User: The target is Mobile element protein from Nonomuraea, and the binder is a nanobody.

Target sequence: MGINVELLRHEPPARPLAKGKRQERPVFTVLEQVIDWDGLLPQLLGRVYNSGRTPTIDRIDPHGYVIFDEAQVRSLLVELPQLAKVAHEESEQQMVRELQRLSTACLATPGLQLCFNGD

Starting nanobody: EVQLVESGGGLVQPGRSLTLSCAASGFTIDTLAHGWYRQAPGKQRELVAAINRIGTRYADSVKGRFTISRDNAKNSIYLQMNSLRPEDTALYYCARLVHHGGRYIPDVWGQGTQVTVSS

In silico complex, binder last:
């Protein structure tokens, strides 16, 4: 069981809210999704967990749902080289490159969020 | 508008080959996972093959005979079907997928293309 990585965009309401009504819940569009078929990401996370060098990566819950804001994505990018050092197989290295790509894309456009879904 | 359009179905003899195509519009295919499903008469629709940026998956019944592929320049997904058998007869659908809870959830469907394998 792996951790899927998603690039999300919050959608504003399609039209102004009616008088006296509130937006019921936020709507997100999934712009990109990486499905972790082989469970590579939990294995990589375990190799750096609690090392003292990856405090942002350590917040990813392999069994939960975690959304990173812009500051956390910036910290993640700084830490990703530590994850790359423990990626031994080509498929693991590809996963790290995908994390780098999605993190960079997230920061390039205001209003995007990076989500880690371990279910 | 987001659309998927299948083509390439037809009548073929057992043992022959056929290539199905799925052209996407309104989004870039490599951002999300995609799959081919099929539905035989009287049966439920089943996933045949899936593809994303890091890998592919196949149903056991088609492994070694079918190959899913992607052409990002043509914004298209393909299913190469070799060694066709009468039990492969079905309406074949392309779908855009989101992975949730260990399952693929289609959020966009094509119209389907009929494949008939008759002796």
């Amino acid at each position: 069981m792996g951790i899927n990585v998603e690039l999300l965009r919050h959608e504003p309401p399609a039209r102004p809210l009616a008088k006296g009504k509130r937006q019921e819940r936020p709507v997100f569009t999934v712009l990109e999704q990486v499905i972790d078929w082989d469970g590579l990401l939990p294995q990589l996370l375990g190799r750096v967990y609690n090392s003292g060098r990856t405090p942002t990566i350590d917040r990813i819950d392999p069994h939960g749902y975690v959304i990173f804001d812009e500051a956390q994505v910036r910290s993640l990018l700084v830490e990703l080289p530590q994850l790359a050092k423990v990626a031994h197989e080509e498929s693991e290295q590809q996963m790290v490159r995908e994390l780098q790509r999605l993190s960079t894309a997230c920061l390039a456009t205001p209003g995007l969020q990076l989500c880690f879904n371990g279910d | 508008e987001v659309q998927l359009v299948e083509s390439g179905g037809g009548l073929v003899q057992p043992g022959r080959s056929l290539t199905l195509s799925c052209a996407a519009s309104g989004f870039t295919i490599d951002t999300l996972a995609h799959g081919w499903y099929r539905q035989a008469p009287g049966k439920q629709r089943e996933l045949v093959a899936a593809i994303n940026r890091i890998g592919t998956r196949y149903a056991d019944s088609v492994k070694g005979r079918f190959t899913i592929s992607r052409d990002n320049a043509k914004n298209s997904i393909y299913l190469q079907m070799n060694s066709l058998r009468p039990e492969d007869t079905a309406l074949y659908y392309c779908a855009r997928l989101v992975h949730h809870g260990g399952r693929y959830i289609p959020d966009v469907w094509g119209q389907g293309t009929q494949v008939t394998v008759s002796s």

What does the site look like?

Model: It spans a target strand carrying E32 and Q33, a loop with I35 and W37, and a helix bearing E98 and R101. Numbering runs sequentially along each chain, with no antibody scheme. All structures and binding effects here are computed, and nothing is measured.

User: Binder Y104, in CDR3, rests against target I35 and W37. What is the net effect of Y104->H?

Model: A predicted loss in binding. No reliable pose emerges, but the smaller, more polar ring probably covers these hydrophobic residues less well. The starting design remains the parent, the best so far, on which each swap is made.

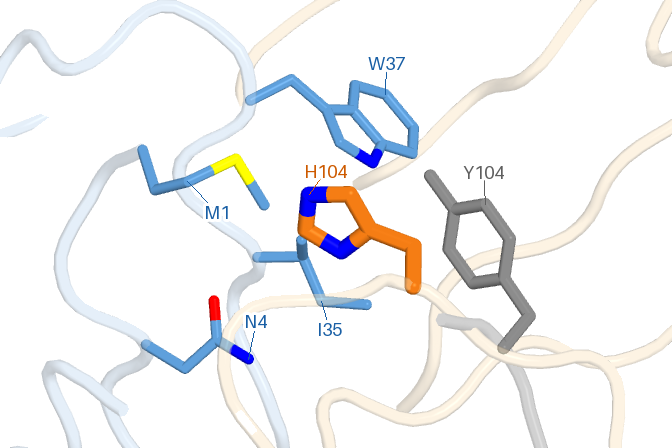
Y104->H near target N4, I35 and W37, with the old side chain gray, the new one orange and target residues blue. Here and below, any dashes link polar atoms that lie close in one sampled model; the text counts only contacts that most of the models share.

User: Binder H99 touches target I35 and hydrogen-bonds to target N4 and, through its backbone, Q33. Does the binder attach better after H99->V?

Model: No, it is predicted to attach less well, and its placement is uncertain. Valine's side chain cannot hydrogen-bond, which may explain the loss.

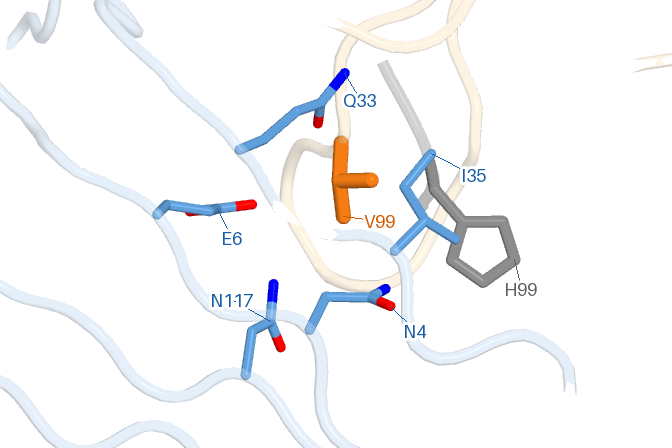
H99->V near target N4, Q33 and I35.

User: In CDR1, binder T31 lies against target E32 and pairs backbones with target Q33. Does the T31->Y variant hold on more tightly?

Model: Seemingly not; its predicted grip loosens. There is no dependable pose, though a bulky ring might disturb the backbone pairing.

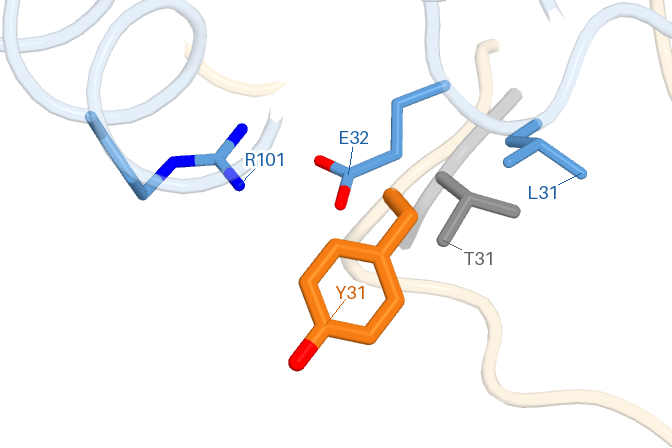
T31->Y near target L31, E32 and R101.

User: What is the net effect of T31->G, removing the side chain that meets target E32?

Model: A computed loss, with no settled pose. Glycine offers less packing and more flexibility, so threonine may suit this spot by supplying contact without bulk.

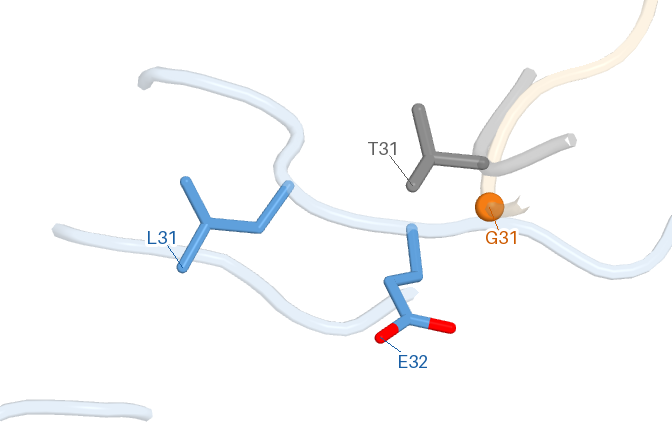
T31->G beside target L31 and E32.

User: Binder G55, in CDR2, only grazes target W37. Does G55->T improve attachment?

Model: No, weaker attachment is expected. The pose is unresolved, and so faint a contact explains little; perhaps the loop needs glycine's backbone freedom.

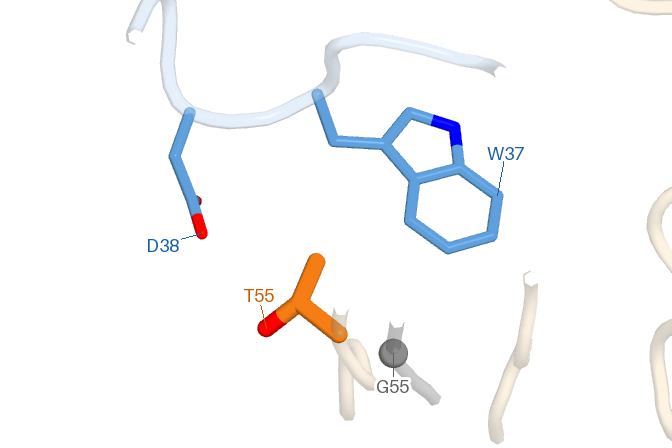
G55->T beside target W37 and D38.

User: Binder L32 leans on target E32. Is the hold tighter with L32->N?

Model: Apparently not; the modelled hold weakens, and no clear pose forms. Polar asparagine may lack the nonpolar surface that seats CDR1 against the strand.

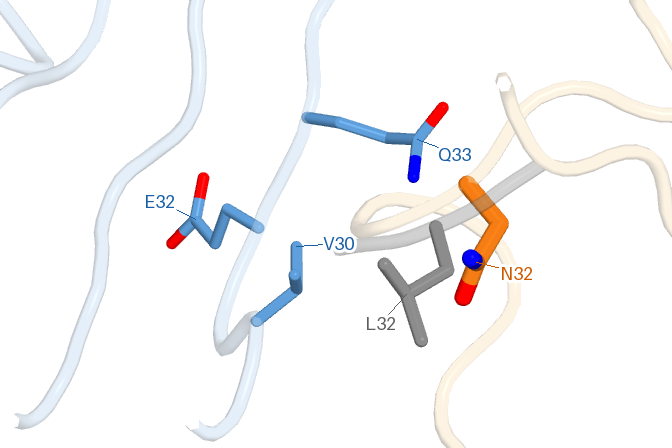
L32->N near target V30, E32 and Q33.

User: Binder V98, in CDR3, just brushes target Q33. What does V98->L do to binding overall?

Model: It gives a predicted net gain and becomes the parent. Leucine packs against target V30, probably thanks to its longer reach. Binder H99 adds a backbone hydrogen bond to target N4 and binder H100 bonds to target N117, although binder Y104 loses its packing against target I35.

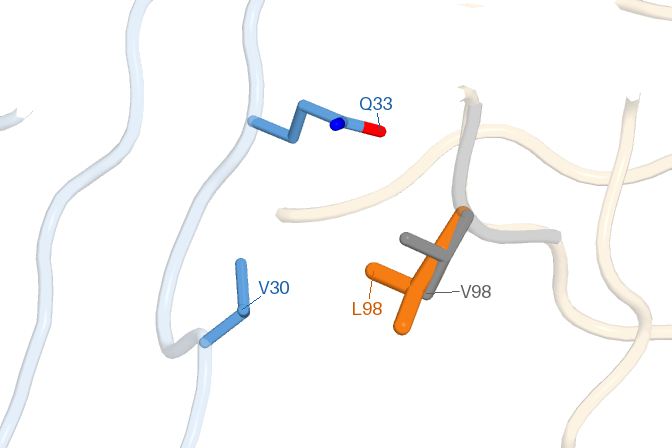
V98->L beside target V30 and Q33.

User: Binder G101 has marginal contact with target D119. Does the binder attach better after G101->A?

Model: No, it is predicted to attach about as before, so the parent stays. Alanine also only skims target D119, suggesting its methyl adds nothing useful.

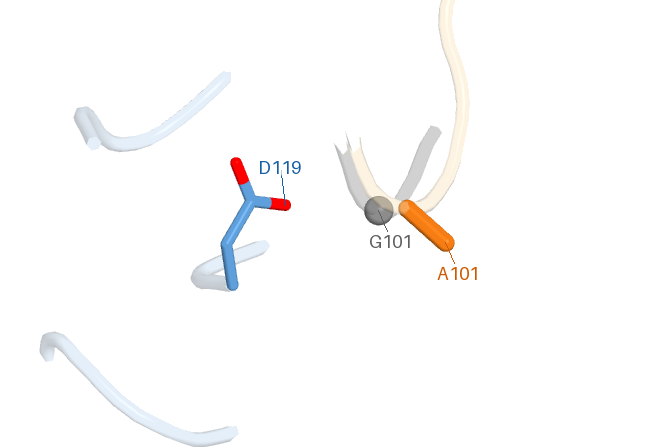
G101->A beside target D119.

User: In CDR2, binder N52 hydrogen-bonds to the backbone of target I35 and sits against target W37. Does N52->R tighten the grip?

Model: Seemingly not; the computed grip loosens sharply. No trustworthy pose results, but arginine is plausibly too long to keep that bond, and brings a charge that is costly to bury.

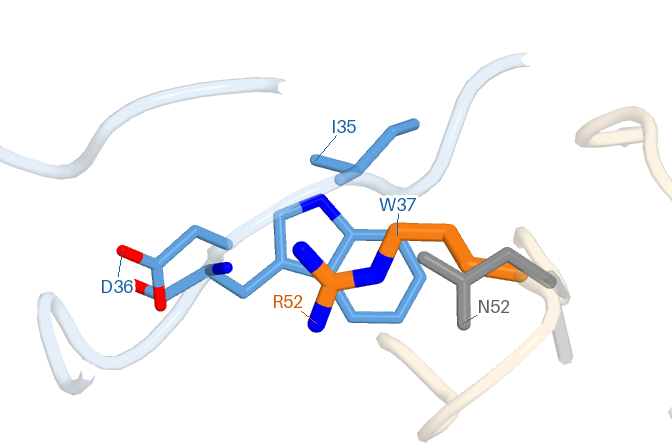
N52->R laid onto the parent's pose, near target I35, D36 and W37.

User: Binder G102 scarcely reaches target D119. What is the net effect of G102->L?

Model: A large predicted loss, without a convincing pose. The contacts don't explain it, though a side chain here might distort CDR3.

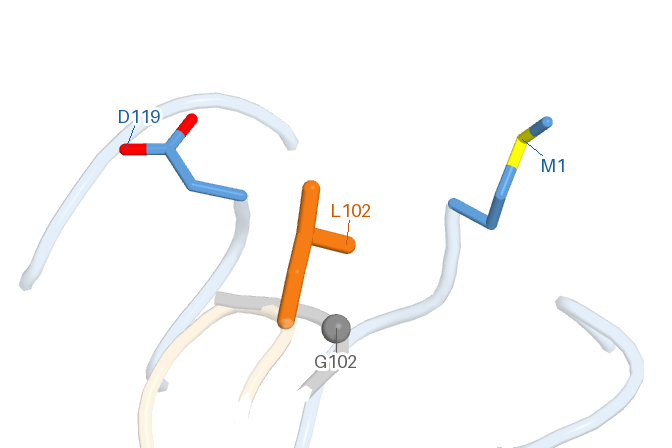
G102->L near target M1 and D119.

User: Binder H100 hydrogen-bonds to target N117. Is attachment better after H100->Y?

Model: Yes, it is predicted to attach better, and the swap joins L98 in the parent. Tyrosine trades that bond for one to target E6 and also packs against it. The longer aromatic side chain probably helps by providing both kinds of contact.

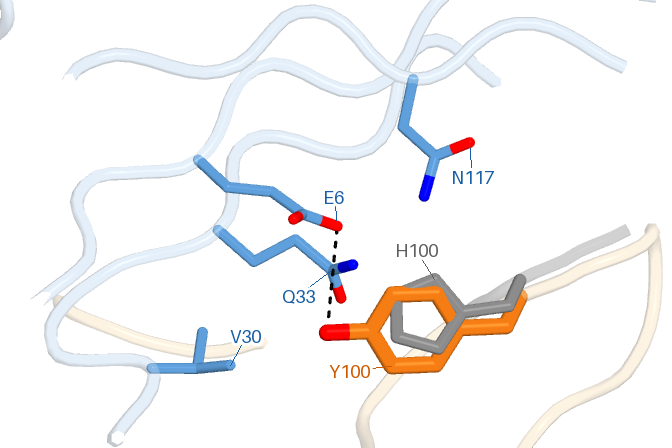
H100->Y near target E6, V30, Q33 and N117.

User: In this parent, binder A33 lightly touches target I35. Does the A33->M variant hold on more tightly?

Model: It seems not; the modelled grip slackens. Methionine packs against target I35 and W37, and binder T31 gains a hydrogen bond to the backbone of target L31. However, binder Y104 stops packing against target W37, which may outweigh those additions.

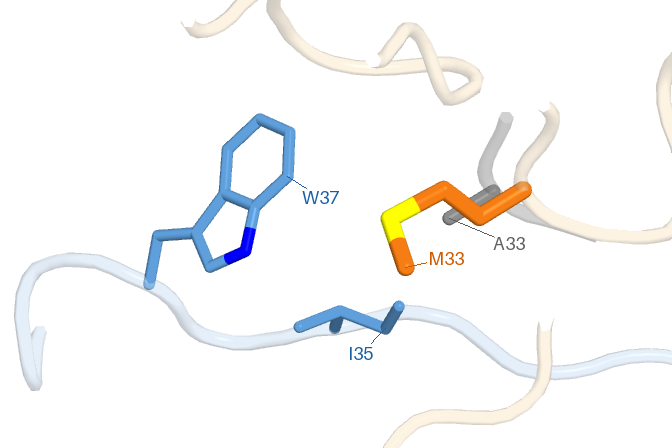
A33->M beside target I35 and W37.

User: Binder G102 now has no consistent target contact. What is the net result of G102->Y?

Model: A large loss in computed binding, with placement uncertain. Leucine and tyrosine both fare badly, suggesting the loop needs glycine's small size or flexibility.

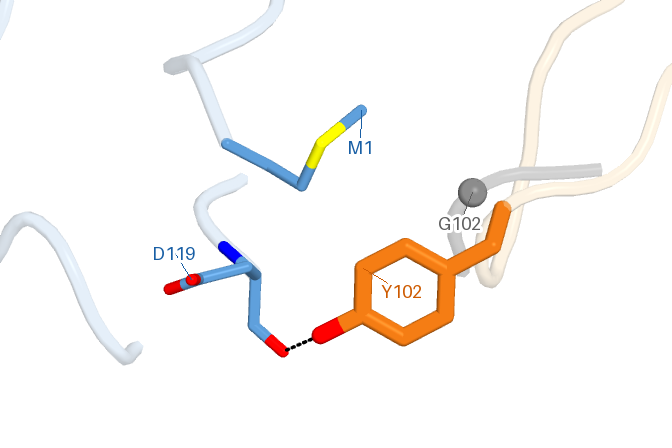
G102->Y near target M1 and D119.

User: Binder A50 sits against target W37. Does the binder attach better with A50->M?

Model: No, it is expected to attach less well. Methionine meets the same tryptophan and gains no new partner, so its bulk may simply crowd the spot.

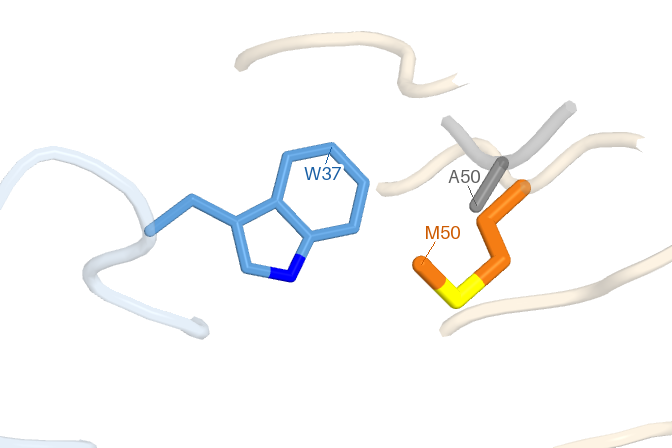
A50->M beside target W37.

User: Binder N52 still bonds to the backbone of target I35 and contacts target W37. Does N52->F give a firmer hold?

Model: Seemingly not; the predicted hold is far weaker, with no reliable pose. Phenylalanine's ring cannot make that hydrogen bond and may be too wide to fit.

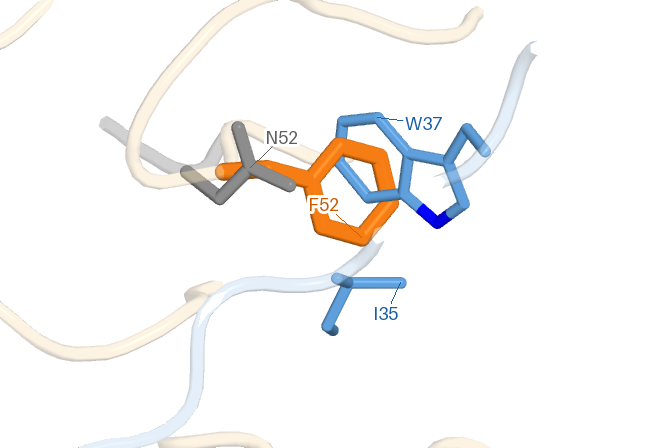
N52->F laid onto the parent's pose, near target I35 and W37.

User: Binder I54 rests on Q94 in the target helix. What is the net effect of I54->N?

Model: A large predicted loss. Asparagine only grazes target I35. Binder A50 loses its packing with target W37, as does binder R53 with target E98 and R101, so the nonpolar isoleucine probably helps seat all of CDR2.

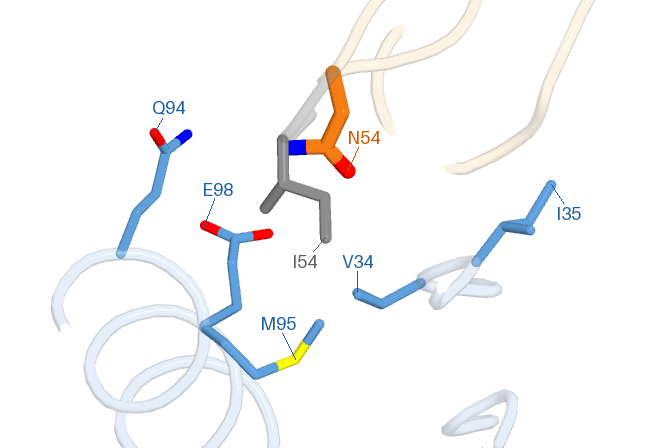
I54->N near target V34, I35, Q94, M95 and E98.

User: By this round, binder Y104 both hydrogen-bonds to target W37 and lies against it. Does Y104->I improve attachment?

Model: No, computed attachment weakens. Isoleucine hardly reaches target W37, and binder L98 loses its packing with target V30, although binder I54 and H99 gain packing with target M95 and N4, respectively. Together with the histidine result, this suggests tyrosine's ring and hydroxyl suit the position.

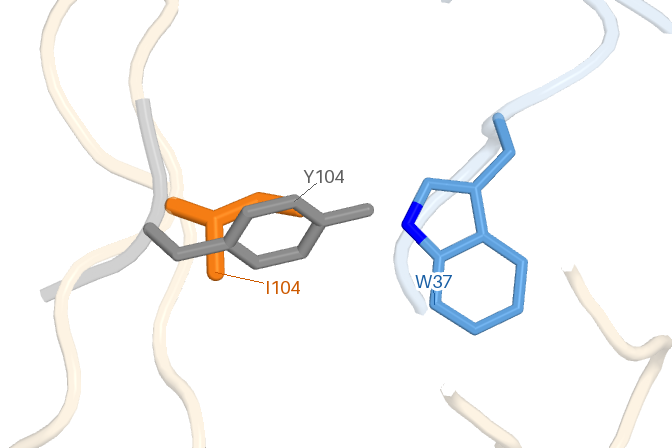
Y104->I beside target W37.

User: Binder N52 has its bond to the backbone of target I35 and its contact with target W37. Does the N52->Q variant hold on more tightly?

Model: Seemingly yes; its predicted grip is far tighter, making it the parent. Glutamine keeps both interactions and adds packing against target I35. One extra methylene probably fills the space while preserving the amide that arginine and phenylalanine lack.

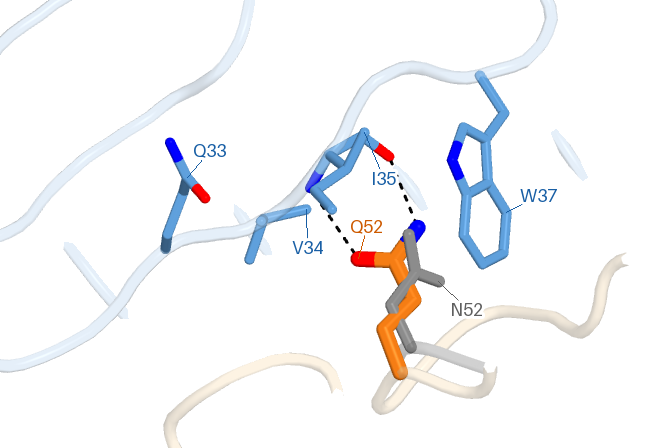
N52->Q near target Q33, V34, I35 and W37.

User: Which design is best overall?

Model: The one carrying V98->L, H100->Y and N52->Q. It is predicted to bind far better than the start, with a confidently modelled interface.

Final sequence: EVQLVESGGGLVQPGRSLTLSCAASGFTIDTLAHGWYRQAPGKQRELVAAIQRIGTRYADSVKGRFTISRDNAKNSIYLQMNSLRPEDTALYYCARLLHYGGRYIPDVWGQGTQVTVSS

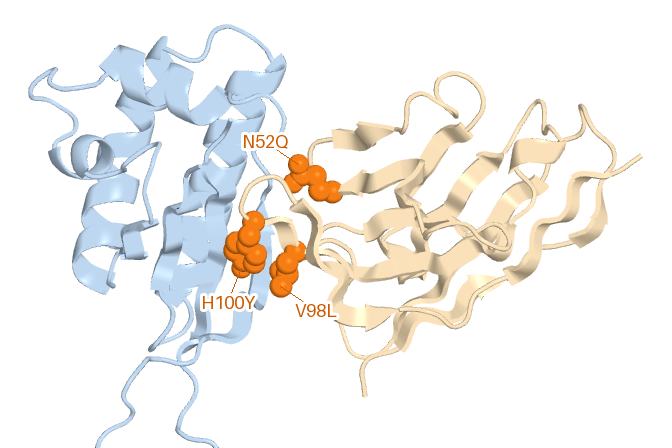
The final complex, with the target pale blue, the binder pale orange and the side chains from V98->L, H100->Y and N52->Q as orange spheres.

User: What does this target want from a binder?

Model: Around target I35 and W37, the predictions favor a glutamine amide at binder position 52, a small alanine at 50 and tyrosine at 104. At the helix, they favor nonpolar binder I54. Binder R53 and R57 form salt bridges with target E98 and D38, respectively, though no round tests them.

Along the strands, they favor binder T31 for backbone pairing with target Q33, binder L32 and L98 for packing against target E32 and V30, and binder H99 and Y100 for hydrogen bonds to target N4 and E6.

They disfavor bulk at binder positions 31, 33, 50 and 102, glycine at 31, threonine at 55, asparagine at 32 or 54, and arginine or phenylalanine at 52. Extra reach seems to pay where it finds a new partner while preserving the packing around target W37.